# Designing a minibinder against Streptomyces RelE

How can a small helical protein cover an oily patch while satisfying the polar groups around it? That is the problem posed by this site on RelE, an addiction module toxin from Streptomyces, where nonpolar side chains lie among charged residues and strand backbone.

The target sequence: MSRARYAFAAHPEALADLRSVPENIRDLALLELQHLVHGNERGAALHRELAGCHKVYVDPETRWRLVIQYRDAPASSQHKREIYLLAVGERQDQAAYRTAAHRLEREREASAATQPLGRRAQAARARSPHGSSGGLTTARPQTPTAPATQPRARRTRT

The starting binder, 84 residues long: MSKKERKEFLEKIYAFLVKENEKNVEKRKGSEAFDADFFIKLLSVLFSDDLSLKEKKKVLLKLFKKHPEFTEKAKKELMKILNR

Predicted starting complex, target first:
Amino acid sequence: MSRARYAFAAHPEALADLRSVPENIRDLALLELQHLVHGNERGAALHRELAGCHKVYVDPETRWRLVIQYRDAPASSQHKREIYLLAVGERQDQAAYRTAAHRLEREREASAATQPLGRRAQAARARSPHGSSGGLTTARPQTPTAPATQPRARRTRT
Amino acid sequence: MSKKERKEFLEKIYAFLVKENEKNVEKRKGSEAFDADFFIKLLSVLFSDDLSLKEKKKVLLKLFKKHPEFTEKAKKELMKILNR
Repeated sequence: MSRARYAFAAHPEALADLRSVPENIRDLALLELQHLVHGNERGAALHRELAGCHKVYVDPETRWRLVIQYRDAPASSQHKREIYLLAVGERQDQAAYRTAAHRLEREREASAATQPLGRRAQAARARSPHGSSGGLTTARPQTPTAPATQPRARRTRT
Repeated sequence: MSKKERKEFLEKIYAFLVKENEKNVEKRKGSEAFDADFFIKLLSVLFSDDLSLKEKKKVLLKLFKKHPEFTEKAKKELMKILNR
């Protein structure tokens, strides 16, 4: 019996995210994942290097995010699409988004390494509405405000 | 001491779930992944603070028996962990 509307998979490091976040945040994140796979939550589309991804608010103060994608489910699945969890993290310092973008880039590098010659998977370039446009404009949103952009080791200042 | 045993048990369940998720990602080429609602419920039970270890074991056993979508080998491995 299937009660979900979508299949589910996660980047392996996203499961580790779920273990490392505060316990109350983890509980809320898992609830949101249930909502997502049942089609009761959709998230909000992201752009630029995260085009094709969605953010989902986790906590009432919206300090934590899920970053997900809608992907094709395996051909043998009873679902056509799947929720793919890329990251769980804080909004502060763009931590969740930078983590997700890094993981997507690593996946693309791994995919390119296993793809033979063919069309090196770059056919879905900047014009693609799904692909990341990491080639043309780069994911550098602008002169990065020279921020010590590190994800603030002290965000646990609680 | 029982706190240590509880932690080791939950870590084994977690490691099993990580490995099954990796299979799901690799099996995108046509293998059936187990039910998403089931997987997320497993994580919720595993991480719950409201359930004792004994209660988690009981609930996990019940959930696995109700979900035959696991491969035979994965089911056996998890039942070994739960029946420890």

All structures and binding outcomes here are computed, with no experiment behind them.

At the start, binder helix 1 runs past target A10, P12 and R19, while helix 2 lays F39, I40, L43 and F47 across the nonpolar patch. Each trial mutates the incumbent, the best design so far.

## The nonpolar patch and its rim

Trial 1. Consider I40Y, in helix 2. Does it raise, lower or preserve predicted binding?

Result: It lowers it sharply. Binder I40 nestles among target F8, L33, Q34 and V37, whereas the tyrosine variant cannot be placed reliably. A long ring with a polar tip probably fits this spot poorly. The starting design remains the incumbent.

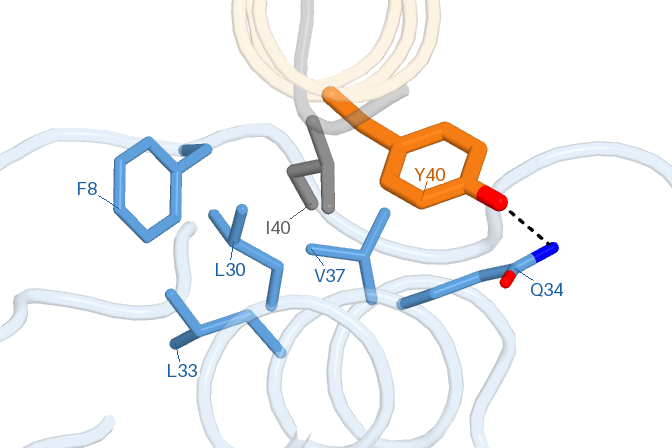
I40Y beside target F8, L33, Q34 and V37, with the old side chain gray, the new one orange and target residues blue. Only one of the repeated predictions is pictured each time, with dashes for its possible hydrogen bonds; the description keeps to bonds found in a majority of the models.

Trial 2. Does L17Y/G30A/I40A/L43F strengthen predicted binding?

Result: No, it gets much weaker, and the binder's position becomes uncertain. Binder L17 and G30 contribute little contact, but I40A removes nonpolar bulk and L43F adds it where leucine meets target L15 and L30. Either could spoil the fit, though neither is isolated.

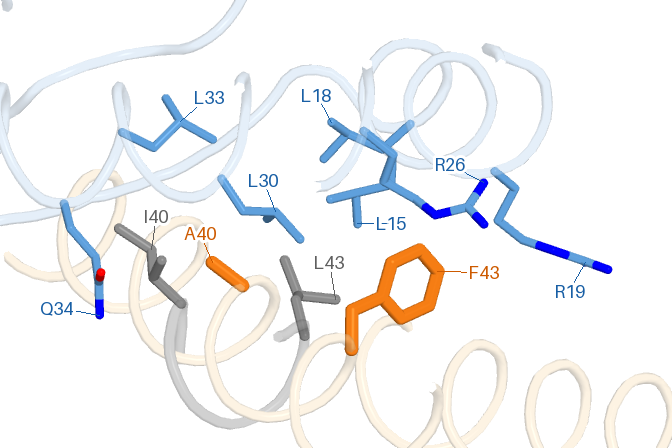
I40A/L43F near target L15, L30 and L33, with the variant laid onto the earlier pose.

Trial 3. Is the target expected to be bound less tightly after E11D/N21A/R28K/D35A?

Result: Yes, far less tightly, with no dependable binding geometry. In helix 1, E11D shortens the acid that pairs with target R19, and N21A removes the amide bonded to the backbone of target A10. Both losses are plausible causes, since loop residues R28 and D35 make little or no contact.

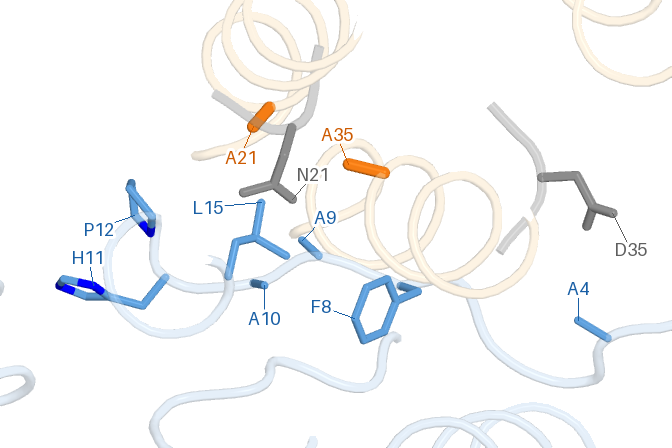
N21A/D35A near target A4, A10 and L15, with the variant laid onto the earlier pose.

## Helix 3 and the strand-facing end of helix 1

Trial 4. How is K66E, in helix 3, expected to bind relative to the incumbent?

Result: Likely better, and it becomes the incumbent. Neither side chain holds a contact with the target. Binder N24 gains a hydrogen bond to the backbone of target F8, but how this distant charge reversal helps is unclear.

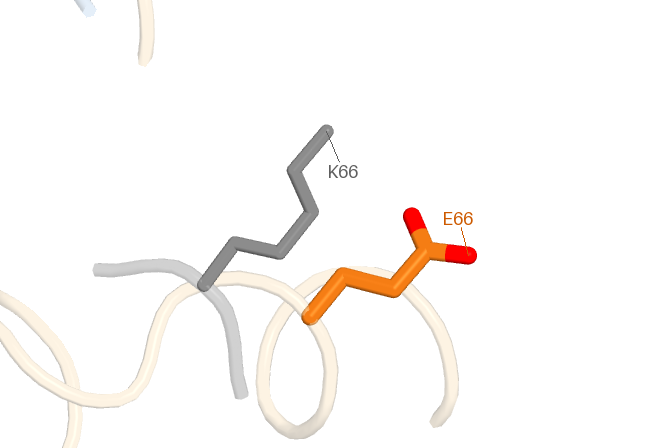
K66E, with no target residue close enough to draw.

Trial 5. Consider N24R/K27V/I40S/S44V. Does predicted binding rise, fall or hold?

Result: It falls steeply, leaving no trustworthy placement. The mutations replace the asparagine bonded to target F8, remove the lysine paired with target E82, and put polar serine into the oily patch. Binder S44 only grazes target L30. The blame cannot be apportioned.

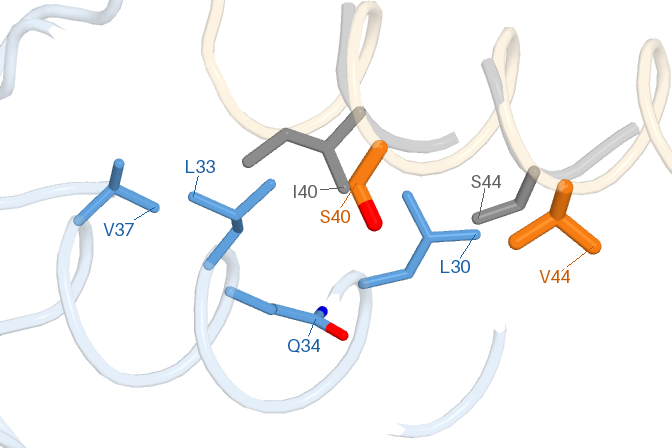
I40S/S44V near target L30, L33, Q34 and V37.

Trial 6. Does N24Y, in helix 1, strengthen predicted binding?

Result: No, it becomes much weaker. The tyrosine rests against target A9 and P74 and hydrogen-bonds to E82, but the bond to the F8 backbone goes. Binder I40 also trades target L30 for F8, and binder F47 loses target L18. The new contacts may come at the cost of helix 2's seating.

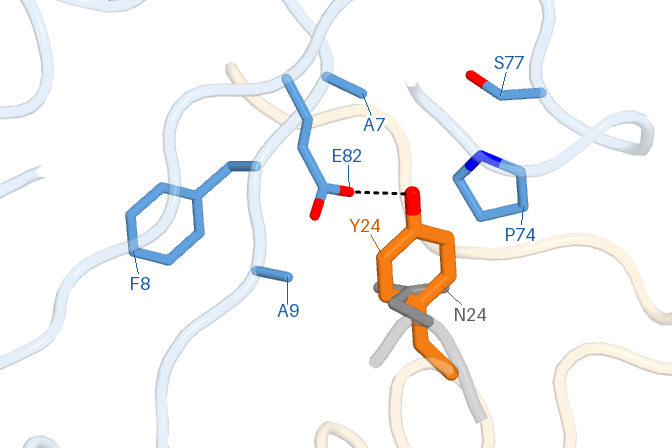
N24Y beside target F8, A9, P74 and E82.

Trial 7. Will the modelled grip loosen after N21V/N24E/D50I/K62R?

Result: Yes, greatly, and no convincing complex emerges. Binder N21 and N24 both bond to target backbone. Valine's side chain cannot do that, and glutamate brings negative charge near target E82. Any relief from removing loop residue D50, near acidic target E23, is hidden in the combination. Binder K62 has no lasting contact.

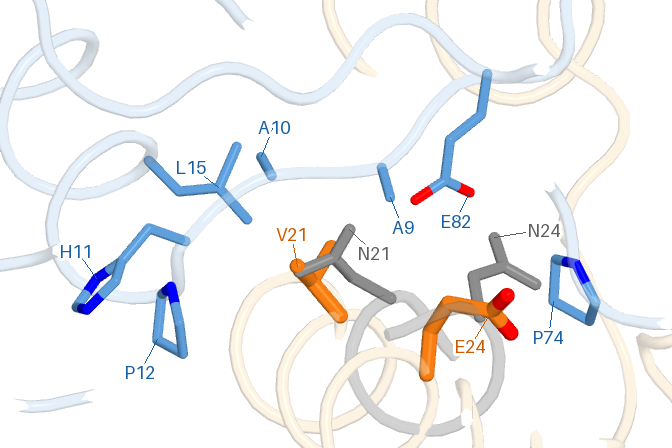
N21V/N24E near target A9, A10, L15 and E82.

Trial 8. What binding should we expect from the loop mutation K27Y, relative to the incumbent?

Result: Likely weaker. The lysine forms a salt bridge with target E82, bonds to the D72 backbone and leans on P74, while tyrosine merely brushes S76. New contacts from binder Y14 and R28 apparently fail to compensate.

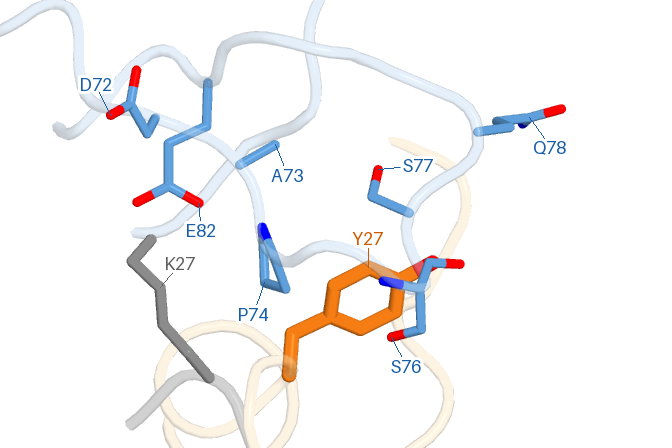
K27Y near target D72, P74, S76 and E82.

Trial 9. Consider E22K/N24Y/S31G/V59L. Does it raise, lower or preserve predicted binding?

Result: It raises it, and all four mutations carry forward. Binder K22 now reaches target P12, and Y24 lies against target A9, P74 and E82, hydrogen-bonding to the last. Binder G31 gives up the backbone bond to target S76, and L59 in helix 3 has no persistent contact.

Since N24Y alone fares badly, its value evidently depends on its companions. Glycine might let the loop accommodate the ring, but no trial separates that effect.

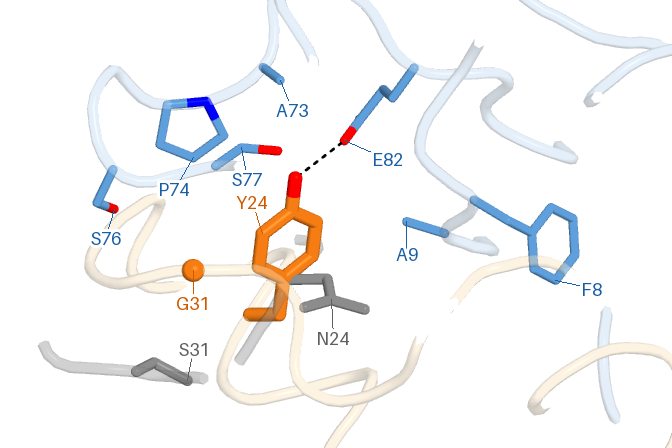
N24Y/S31G near target A9, P74, S76 and E82.

## The turn into helix 2 and its surroundings

Trial 10. Does the loop mutation G31L strengthen predicted binding?

Result: No, it gets far weaker. Glycine lightly touches target S76, and leucine makes no sustained contact. So small a change in contacts explains little. The loop may favor a small residue, as both serine and glycine are.

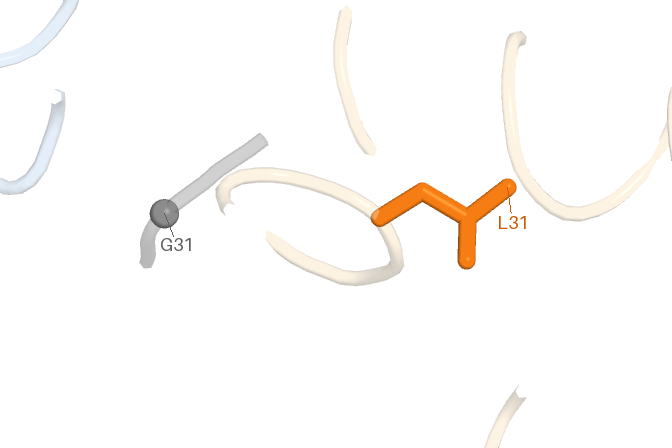
G31L, with the old binder laid onto the new pose and no target residue close enough to draw.

Trial 11. Is the target predicted to be held less tightly after D37P, early in helix 2?

Result: Yes, much less tightly. Proline still touches target H38, and adds contact with A4 and a backbone bond to Q34, while binder N21 and A36 gain contacts too. However, the aspartate's hydrogen bond to H38 disappears. That loss, or proline's constraint on the backbone, may outweigh the gains.

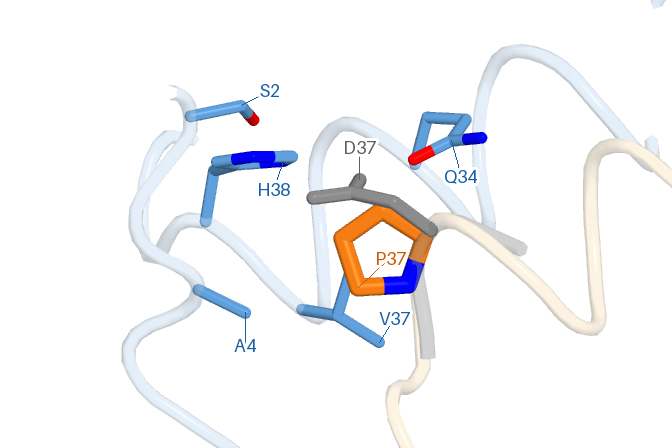
D37P beside target A4, Q34 and H38.

Trial 12. How should Y24F compare with the incumbent in predicted binding?

Result: Likely worse. The ring keeps target A9 and P74 but loses E82, even as binder N21 and K27 recover contacts. Because only a hydroxyl is removed, its bond to E82 probably matters in this background, although the same bond is not enough in trial 6.

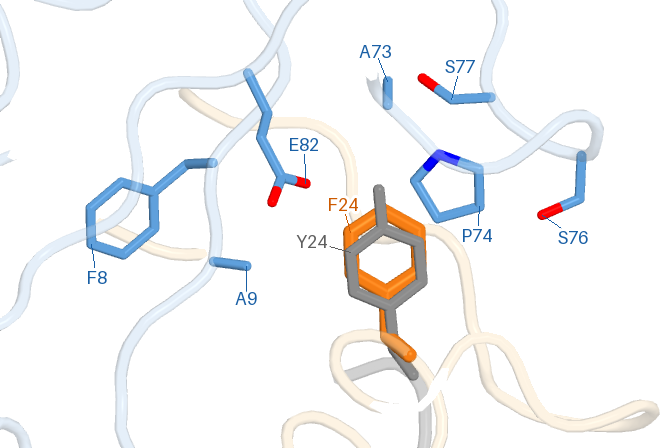
Y24F beside target A9, P74 and E82.

## Helix 2 and the scaffold behind it

Trial 13. Consider E32T/F39M/S48R/D50H. Does predicted binding rise, fall or hold?

Result: It falls. Binder M39 meets target F8 and L15 as phenylalanine does, but binder I40 loses target L30 while A36 gains contacts. In the loops, T32 stays clear of the target, and R48 and H50 only skim target E23. Flexible methionine may support the patch less well, but it is not tested alone.

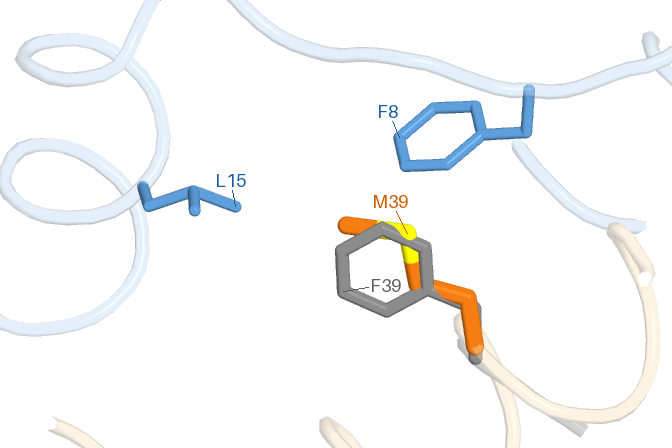
F39M beside target F8 and L15.

Trial 14. Does G30Q/G31N/F39S/I40W strengthen predicted binding?

Result: No, it weakens drastically, and the binder has no well-defined position. F39S strips away the ring covering target F8 and L15, I40W puts a bulky indole where isoleucine fits, and the loop loses its flexible glycines. Any of these could contribute.

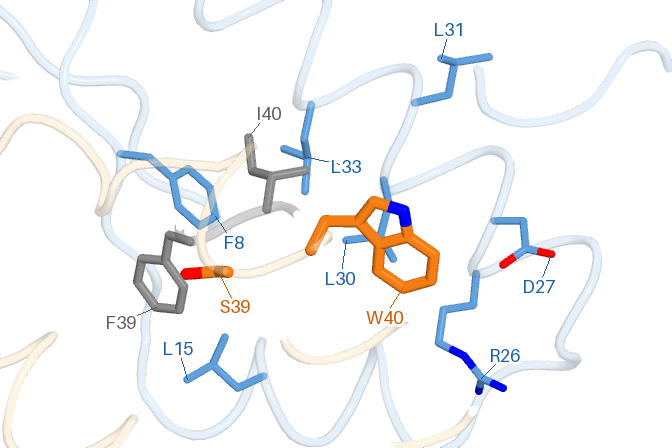
F39S/I40W near target F8, L15, L30 and L33, with the variant laid onto the earlier pose.

Trial 15. Will the target be bound less tightly after T71Y, in helix 4?

Result: No, more tightly by prediction, and this becomes the incumbent. Neither residue engages the target, so the contacts offer no explanation. Tyrosine might steady the binder's own fold.

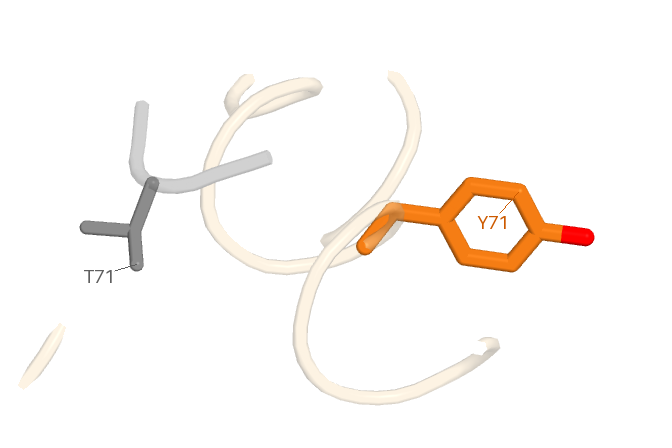
T71Y, with the old binder laid onto the new pose and no target residue close enough to draw.

Trial 16. What is the expected binding of F64K, in helix 3, relative to the incumbent?

Result: Likely impaired, so it is not kept. Position 64 stays off the interface, and binder R28 and G30 actually gain polar contacts with the target. Exchanging an aromatic ring for a charge may disturb the binder's internal packing.

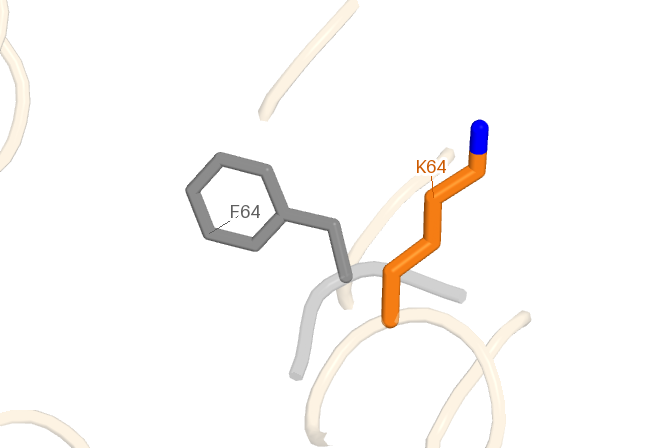
F64K, with no target residue close enough to draw.

## What the target wants from a binder

The best design comes from trial 15 and carries E22K/N24Y/S31G/V59L/K66E/T71Y. It is predicted to bind far better than the start, through a confidently modelled interface.

Its sequence: MSKKERKEFLEKIYAFLVKENKKYVEKRKGGEAFDADFFIKLLSVLFSDDLSLKEKKKLLLKLFKEHPEFYEKAKKELMKILNR

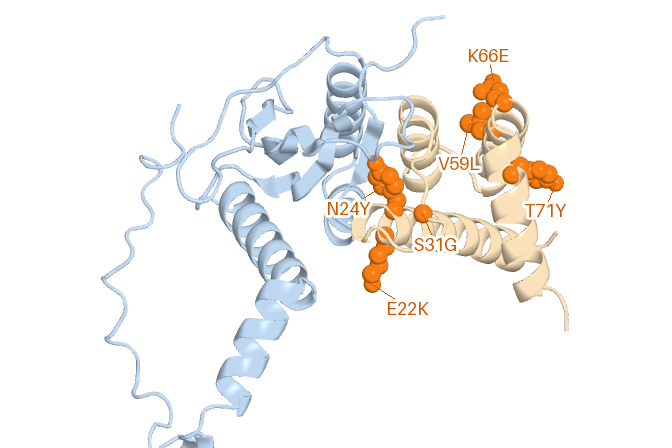
The final complex, with the target pale blue, the binder pale orange and side chains that differ from the start as orange spheres.

The predictions favor a well-fitted nonpolar face on helix 2. Binder F39 covers target F8 and L15, I40 meets L30, L33 and V37, L43 spans L15 and L30, and F47 lies against L18, R19 and R26. Every variant replacing I40 fares badly, though only tyrosine is tested alone.

Around that face, they favor matched polar partners: binder D37 for target H38, E11 and D49 as acids for target R19 and R26, and the N21 amide for the backbone of target A10. Of these, only D37 is probed singly. Binder Y24 offers a ring to target A9 and P74 and a hydroxyl to E82, but is favored only in the background that includes K22, G31 and L59.

Away from the interface, the predictions favor E66, Y71 and keeping F64. They argue against tyrosine at binder positions 27 and 40, leucine at 31 and proline at 37, and against assuming that a new contact means a better design.